Biochemist: The target is the cell division protein ZapC from Aliidiomarina: MRAITPWFWQFDKEHGQLELHMGEVHFAIAYKRRLLQQNLPSKRAFSISDARVYQETADYLEEYSTLNVNEQLLAAIHVAAVSAFAKPAMPQSWYFKFGDIESWPPEYRACCLDSGLQLGEFLIIEQDDRSSLCLLLDEKMELSPAKELRRFDIIKVLNDRLLESNNHPFPKASDIHSLA

The starting binder is a nanobody, numbered sequentially along its chain: QVQLVESGGGSVQAGGSLRLSCAASGNLLVPPTFGWFRQAPGKEREGVAALSRMFGETYYADSVKGRFTVSLDNAKNTVYLQMNSLKPEDTALYYCAAVRRFINLQKFGVSDFAYWGQGTQVTVSA

Modelled complex:
């Protein structure tokens, strides 16, 4: 006999809204419908794959972010939702200045982007040799006079826009001598 | 960060019942995994029950199956351990534990949990 209701995704077709249900509590995942795959199921179990993405993200943000516990868990929920339901995105790199990092170390999921108006802290959700899908960790970020991102918004950029994060900086030469 | 406070311990005669409570730090996002542990004098801390909020699974040690029930009140961020048909062997300091990870409920120990309460004493007299 089940004592606890497991987690599940629900798509509210009436409002075009993806939700994560966590027992008697639920969260709306505030992505525009056009960012999500076209054939969303009305209800889907929170899978072991979803749990792995969620857990890895929450663990990373606990170590390498300024988010509080609730924000870390909400970020992890959004990353799991994106991984499960977002459709492929095109890079929108024109908002950001070029970086100077030739080869991005893959264990560094935290990064910055510079719009020329503001530096923003992001989490890399998905990455290949050319590009990274990034999720904003700051409360908001101005990209241009007409464009603003809010916390947990996603944007894809070419990797030559990535900057070192203040929250997970690359090791310095002196740190290399301190092998662990 | 996450803080756990147990309550509901006390003294009871064999065959009696107690309900332990474990209140987590008040917010909407409670840890996905909770455990109840106990430690009798001179013994190792042992797992008694666990629950996964993420997958809706529960676990009970063989010594308490059918007598103990774990439950959750999401609105209060509180986990309960209902202990029925108590025996003198159940006398111990009971701990609530939590972790931000899902874990294998069929094979877990103290090292799998990151957050711990201070413990609440349960004493069962013959």
């Amino acid at each position: 006999m089940r004592a606890i209701t497991p987690w599940f995704w629900q798509f509210d077709k009436e409002h075009g809204q993806l939700e994560l249900h966590m027992g008697e509590v639920h969260f709306a995942i505030a992505y525009k419908r056009r960012l999500l795959q076209q054939n969303l199921p009305s209800k889907r179990a929170f899978s072991i794959s979803d749990a792995r993405v969620y857990q890895e993200t929450a663990d990373y943000l606990e170590e390498y972010s300024t988010l509080n516990v609730n924000e870390q868990l909400l970020a992890a929920i959004h990353v799991a939702a994106v991984s499960a339901f977002a459709k492929p995105a095109m890079p929108q790199s024109w908002y950001f200045k070029f970086g100077d990092i030739e080869s991005w170390p893959p264990e560094y999921r935290a990064c910055c982007l510079d719009s020329g108006l503001q530096l923003g802290e992001f989490l890399i959700i998905e990455q290949d040799d050319r590009s990274s899908l990034c999720l904003l960790l700051d409360e908001k970020m101005e990209l241009s006079p007409a464009k603003e991102l809010r916390r947990f918004d996603i944007i894809k950029v070419l990797n030559d826009r990535l900057l070192e994060s203040n929250n997970h900086p690359f090791p310095k030469a002196s740190d290399i001598h301190s092998l662990a | 960060q996450v803080q756990l406070v147990e309550s509901g311990g006390g003294s009871v005669q064999a065959g009696g019942s107690l309900r332990l409570s474990c209140a987590a730090s008040g917010n909407l996002l409670v840890p996905p995994t909770f455990g109840w542990f106990r430690q009798a004098p001179g013994k190792e801390r042992e797992g008694v029950a666990a629950l996964s909020r993420m997958f809706g699974e529960t676990y009970y040690a063989d010594s308490v199956k059918g007598r103990f029930t774990v439950s959750l009140d999401n609105a209060k961020n509180t986990v309960y351990l209902q202990m029925n048909s108590l025996k003198p062997e159940d006398t111990a300091l009971y701990y609530c534990a939590a972790v931000r990870r899902f874990i294998n409920l069929q094979k877990f120990g103290v090292s799998d949990f990151a957050y711990w309460g201070q413990g609440t004493q349960v004493t069962v007299s013959a």

Where do they meet?

Structural biologist: The binder's CDR1 lies against the target's Phe27, Asn70 and Leu73. CDR2 covers a largely nonpolar patch around Ile4, Trp7, Phe46 and Ala51, while CDR3 faces helices bearing Gln55, Asp59, Glu62 and Gln72. Every structure and outcome here is predicted, and none is measured.

Biochemist: Each variant makes swaps in the best binder so far, the template. Do leucine 28 to phenylalanine, leucine 51 to glutamate and glycine 56 to aspartate help or hurt binding?

Structural biologist: They are predicted to hurt, and the variant cannot be placed reliably. In CDR2, Leu51 rests against the target's Ile4 and Gly56 skims Pro6, so two acids may be unwelcome on that nonpolar surface.

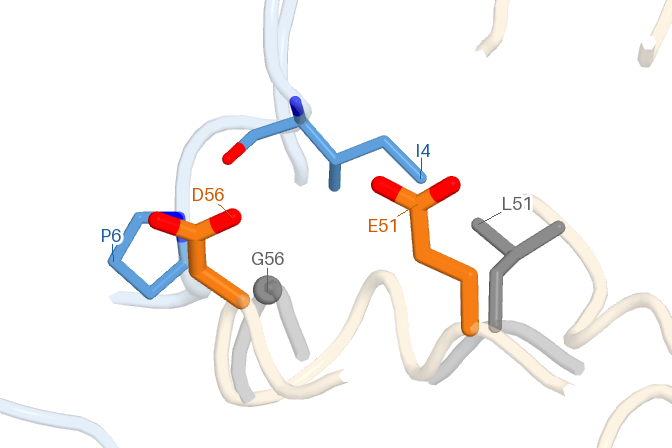
Glycine 56 to aspartate and leucine 51 to glutamate near the target's Ile4 and Pro6, with old side chains gray, new ones orange and target residues blue. The close-ups each come from a single predicted structure, whose polar contacts are dashed; some don't hold up in repeat predictions, and the text doesn't count them.

Biochemist: Do leucine 28 to tryptophan and phenylalanine 102 to threonine leave binding unchanged?

Structural biologist: Yes, about unchanged in the prediction, so the template stays. Trp28 only grazes the target's Asn70. In CDR3, Thr102 gives up the ring's packing against the target's Ala51 and Gln55, but keeps the backbone hydrogen bond to Gln55 and adds another, perhaps compensating.

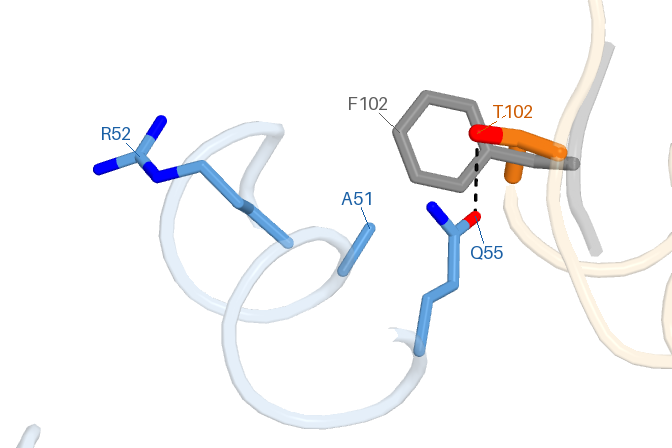
Phenylalanine 102 to threonine near the target's Ala51, Arg52 and Gln55.

Biochemist: With leucine 51 to threonine and glycine 56 to serine, is binding tighter or looser?

Structural biologist: Much looser, by prediction, with no dependable binding position. Even small, uncharged polar groups may suit the surface around the target's Ile4 poorly.

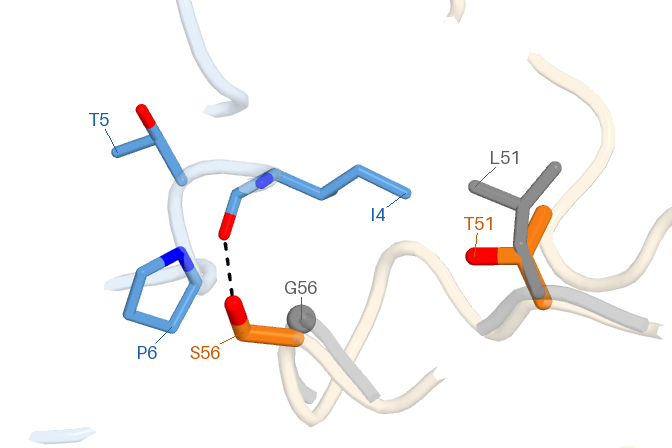
Glycine 56 to serine and leucine 51 to threonine near the target's Ile4, Thr5 and Pro6.

Biochemist: Are proline 32 to valine and phenylalanine 102 to methionine likely to reinforce the interaction?

Structural biologist: Yes, it is likely reinforced, and this becomes the template. Val32 in CDR1 touches the target's Trp7 less than proline does. Met102 keeps the packing against Ala51 and the backbone bond to Gln55. Flexible methionine may fit the helix more easily, but the contacts don't explain the gain.

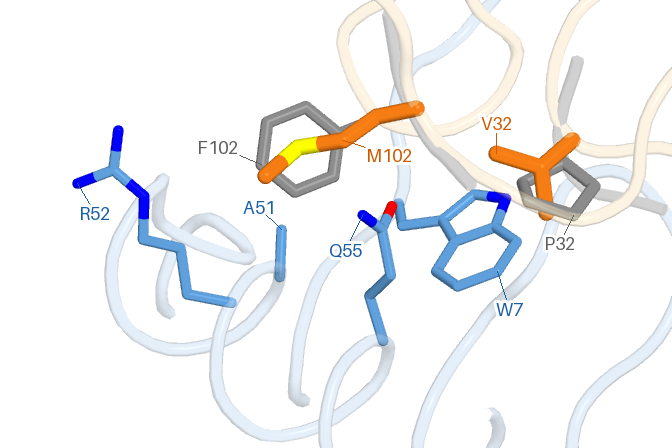
Phenylalanine 102 to methionine and proline 32 to valine near the target's Trp7, Ala51 and Gln55.

Biochemist: Are asparagine 27 to arginine, leucine 51 to valine and arginine 100 to lysine worth keeping?

Structural biologist: No, predicted binding declines sharply. Arg27 loses asparagine's hydrogen bond to the target's Asn70, while Val51 still reaches Ile4. Lys100 keeps the salt bridge to Glu62 but loses hydrogen bonds to Gln72 and the Ala58 backbone. Arginine's branched tip can engage more partners at once.

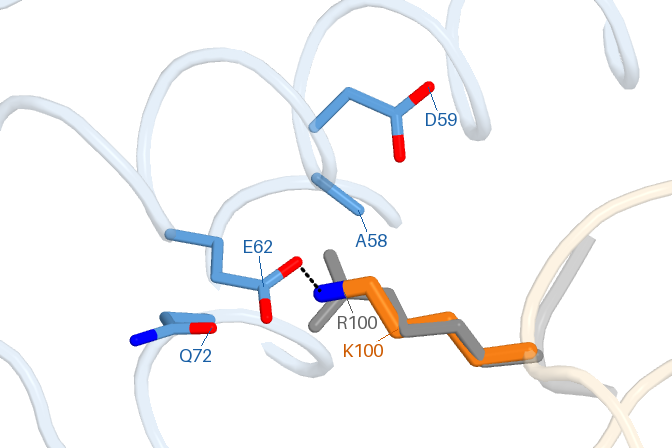
Arginine 100 to lysine near the target's Ala58, Glu62 and Gln72.

Biochemist: Valine 30 to leucine, phenylalanine 55 to tyrosine and methionine 102 to tyrosine: keep or toss?

Structural biologist: Toss; predicted binding is far worse, and the placement is uncertain. The template's Phe55 and Met102 both lean on the target's Ala51, where two tyrosines might be too bulky or polar.

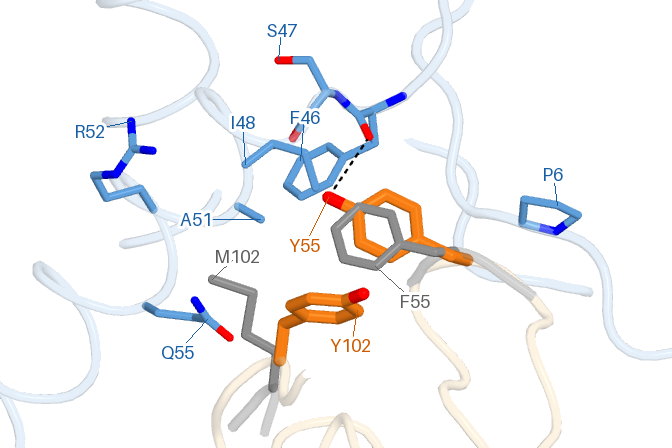
Phenylalanine 55 and methionine 102, each to tyrosine, near the target's Ile48, Ala51 and Gln55.

Biochemist: Do valine 30 to phenylalanine and glycine 56 to alanine help or hurt?

Structural biologist: They hurt predicted binding. Light contacts become fuller, with Phe30 against the target's Val69 and Leu73, and Ala56 against Ile4, Thr5 and Pro6. Yet the binder's Phe55 leaves the target's Ser47, so the added bulk may displace CDR2.

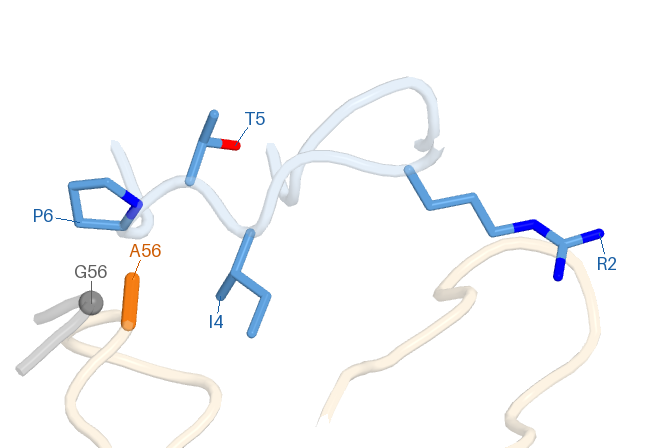
Glycine 56 to alanine near the target's Ile4, Thr5 and Pro6.

Biochemist: Is binding unchanged by asparagine 27 to phenylalanine and leucine 29 to arginine?

Structural biologist: No, it is predicted to fall steeply, and no reliable complex emerges. The first swap removes the side chain that bonds to the target's Asn70. The second puts a charge where leucine nestles against the target's Met22 and Phe27, probably a poor match.

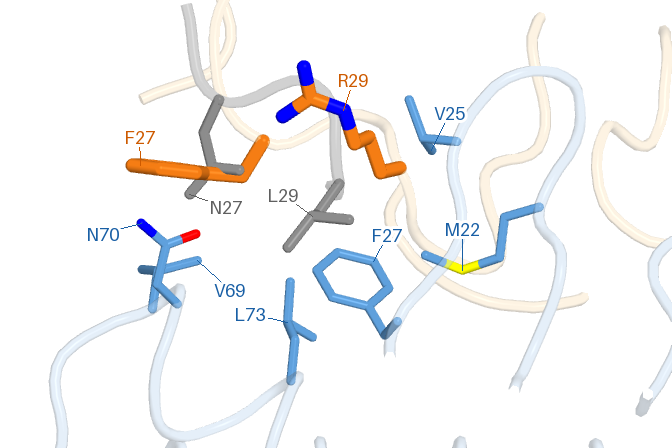
Leucine 29 to arginine and asparagine 27 to phenylalanine near the target's Met22, Phe27 and Asn70.

Biochemist: Tighter or looser with valine 30 to arginine, arginine 100 to valine and arginine 101 to lysine?

Structural biologist: Far looser in the model. Arg30 only brushes the target's Val69 and Gln72. Val100 makes no lasting contact, and Lys101 stays against Gln55 without bridging to Asp59. Losing both salt bridges to the acidic helix is a plausible cause.

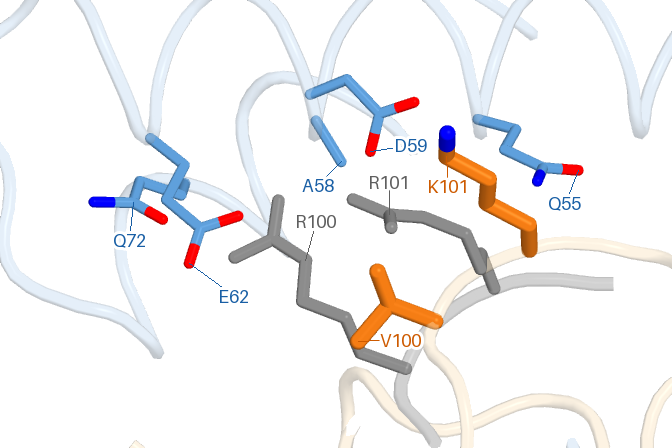
Arginine 100 to valine and arginine 101 to lysine near the target's Gln55, Asp59 and Glu62.

Biochemist: Should phenylalanine 55 to isoleucine and arginine 101 to asparagine reinforce the interaction?

Structural biologist: No, they likely undermine it. Ile55 only skims the target's Ser47, Ile48 and Ala51, where the broad ring sits snugly. Asn101 trades the salt bridge to Asp59 for a hydrogen bond, giving up the charge attraction.

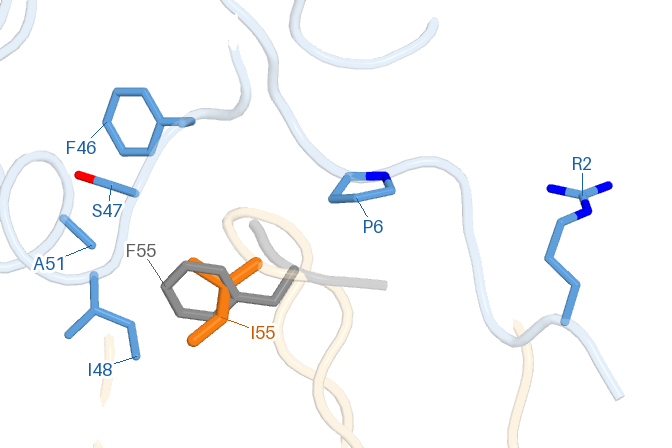
Phenylalanine 55 to isoleucine near the target's Ser47, Ile48 and Ala51.

Biochemist: Would leucine 29 to phenylalanine, leucine 51 to valine and glycine 56 to asparagine be worth adopting?

Structural biologist: No, computed binding drops greatly, without a trustworthy placement. A ring might crowd the target's Met22 and Phe27, or asparagine might crowd Pro6, but neither swap is tested alone.

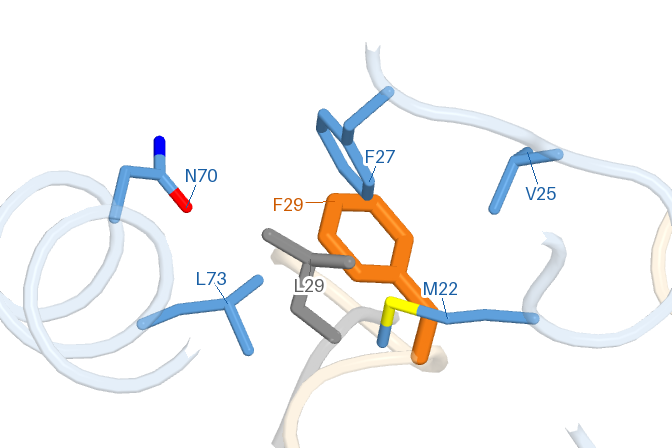
Leucine 29 to phenylalanine near the target's Met22, Val25 and Phe27.

Biochemist: Keep or toss valine 30 to isoleucine, leucine 51 to histidine and phenylalanine 55 to isoleucine?

Structural biologist: Toss; modelled binding worsens greatly. Ile30 meets the target's Val69, and His51 still lies against Ile4, though it is more polar than leucine. Ile55 again makes only glancing contacts, suggesting it cannot fill the ring's place.

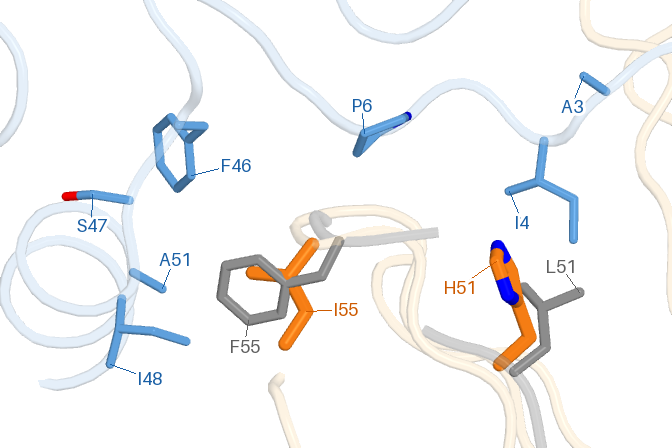
Phenylalanine 55 to isoleucine and leucine 51 to histidine near the target's Ile4, Phe46 and Ile48.

Biochemist: Do proline 31 to phenylalanine, serine 52 to asparagine and glutamine 106 to glutamate help or hurt?

Structural biologist: They help predicted binding greatly, and all three enter the template. These swaps span the three CDRs, yet none of the new residues touches the target steadily. The binder's Val30 now settles against the target's Val69 and Leu73, and its Arg53 against Trp7, although Arg100 loses its bond to the Ala58 backbone. The loops may be better positioned, but no single swap can take the credit.

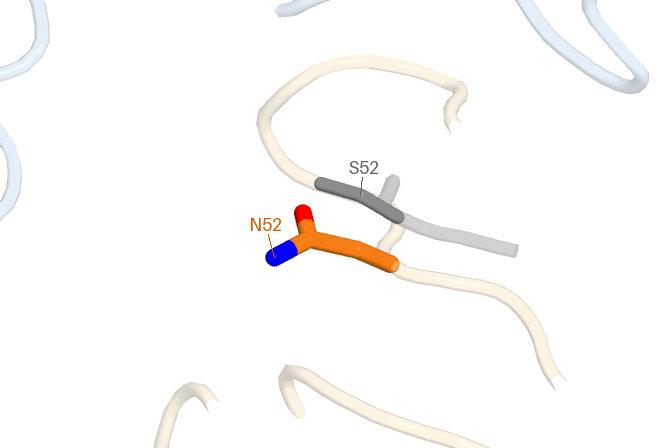
Serine 52 to asparagine, with no target residue close enough to be drawn.

Biochemist: Do glycine 56 to proline and arginine 101 to asparagine leave binding as it is?

Structural biologist: No, predicted binding goes far down. Pro56 presses against the target's Pro6, but its rigid ring may distort CDR2. Asn101 swaps the Asp59 salt bridge for a hydrogen bond and loses the packing against Gln55.

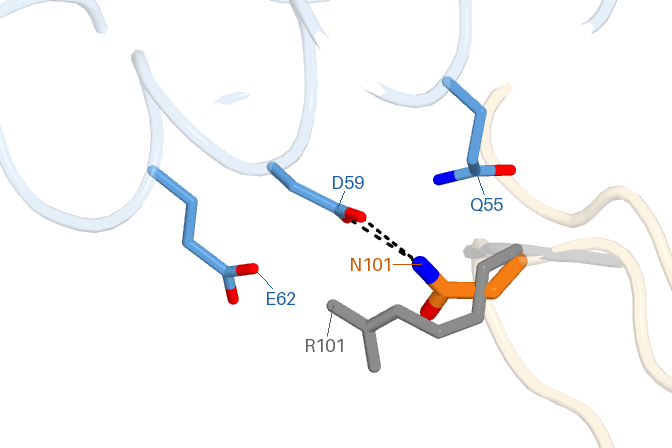
Arginine 101 to asparagine near the target's Gln55, Asp59 and Glu62.

Biochemist: Is a variant with asparagine 27 to aspartate, valine 30 to methionine and phenylalanine 55 to tyrosine tighter or looser?

Structural biologist: Much looser, as modelled. Asp27 loses the hydrogen bond to the target's Asn70, and Met30 keeps Val69 but loses Leu73. Tyr55 gains hydrogen bonds to the backbone of Ser47 and Ile48, which apparently cannot rescue the combination.

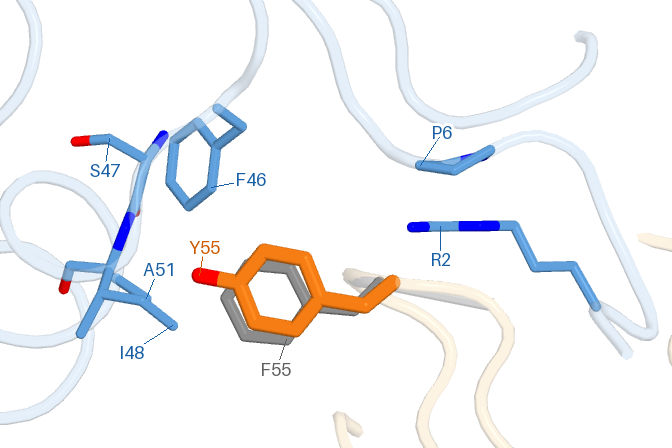
Phenylalanine 55 to tyrosine near the target's Ser47, Ile48 and Ala51.

Biochemist: Is the interaction likely reinforced by arginine 53 to tyrosine, phenylalanine 55 to aspartate and arginine 101 to serine?

Structural biologist: No, it is likely badly undermined, and the binder finds no convincing position. The swaps replace a side chain lying against the target's Trp7, put a charge beside Ile48 and remove the partner for Asp59. Any could contribute.

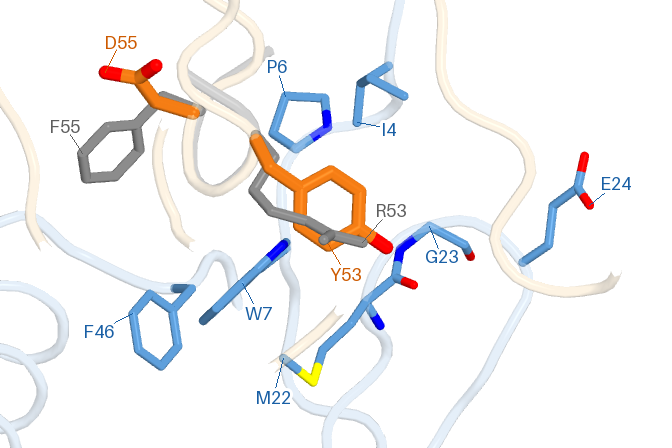
Arginine 53 to tyrosine and phenylalanine 55 to aspartate near the target's Pro6, Trp7 and Phe46.

Biochemist: Are methionine 54 to valine and glycine 56 to isoleucine worth keeping?

Structural biologist: No, expected binding declines steeply. Val54 keeps the backbone pairing with the target's Trp7 and still contacts Phe46, but loses methionine's reach to Ala51 and Tyr54. Ile56 leans on the target's Ile4, Thr5 and Pro6, while the binder's Arg53 loses its backbone bond to Trp7, suggesting a shifted loop.

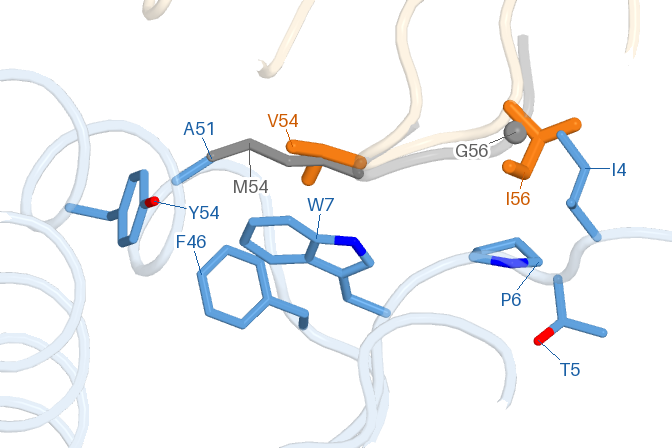
Methionine 54 to valine and glycine 56 to isoleucine near the target's Pro6, Trp7, Phe46 and Tyr54.

Biochemist: Leucine 29 to tyrosine, phenylalanine 55 to leucine and arginine 100 to lysine: keep or toss?

Structural biologist: Toss; predicted binding worsens. Tyr29 keeps the target's Met22 but exchanges Phe27 for Val25, and Leu55 holds only Ile48. Lys100 retains the Glu62 salt bridge but loses Val69 and Gln72, again suggesting that charge is only part of arginine's role.

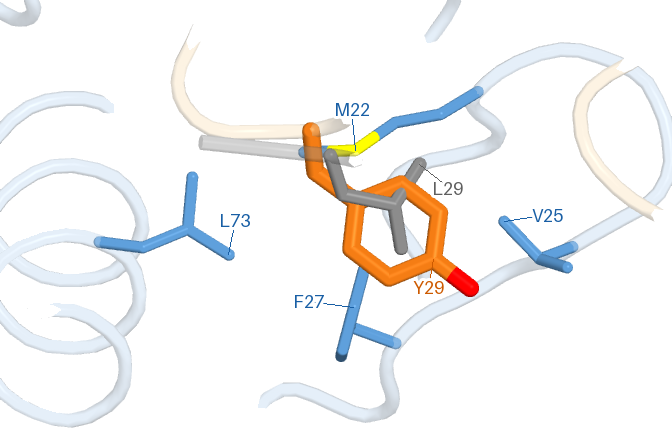
Leucine 29 to tyrosine near the target's Met22, Val25 and Phe27.

Biochemist: Which design comes out best overall?

Structural biologist: The template carrying Phe31, Val32, Asn52, Met102 and Glu106. Its interface is confidently modelled, and it is predicted to bind far better than the start.

Its sequence is: QVQLVESGGGSVQAGGSLRLSCAASGNLLVFVTFGWFRQAPGKEREGVAALNRMFGETYYADSVKGRFTVSLDNAKNTVYLQMNSLKPEDTALYYCAAVRRMINLEKFGVSDFAYWGQGTQVTVSA

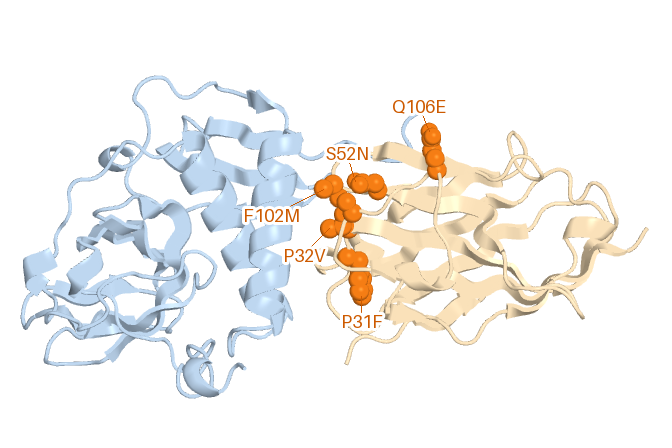
The final complex, with the target pale blue, the binder pale orange and side chains that differ from the start as orange spheres.

Biochemist: So what does this target want from a binder?

Structural biologist: The predictions favor a nonpolar CDR2, with the binder's Leu51 against the target's Ile4, a long Met54 reaching from Trp7 to Tyr54, an aromatic Phe55 against Ile48 and Ala51, and a tiny Gly56. The binder's Arg53 and Met54 also hold Trp7 through backbone hydrogen bonds.

In CDR3, they favor arginines at 100 and 101 for the target's Glu62 and Asp59, and methionine at 102, a position with some tolerance. In CDR1, they favor Asn27 bonding to the target's Asn70, with modest aliphatic side chains at 29 and 30. The binder's framework Asn74 adds hydrogen bonds to the target's Glu24.

Since the swaps come in groups, individual preferences remain inferences. Still, the predictions argue against charges on the nonpolar patches, any side chain at 56, and shortening Met54 or either CDR3 arginine. They favor preserving those contacts while varying the loop residues that support them.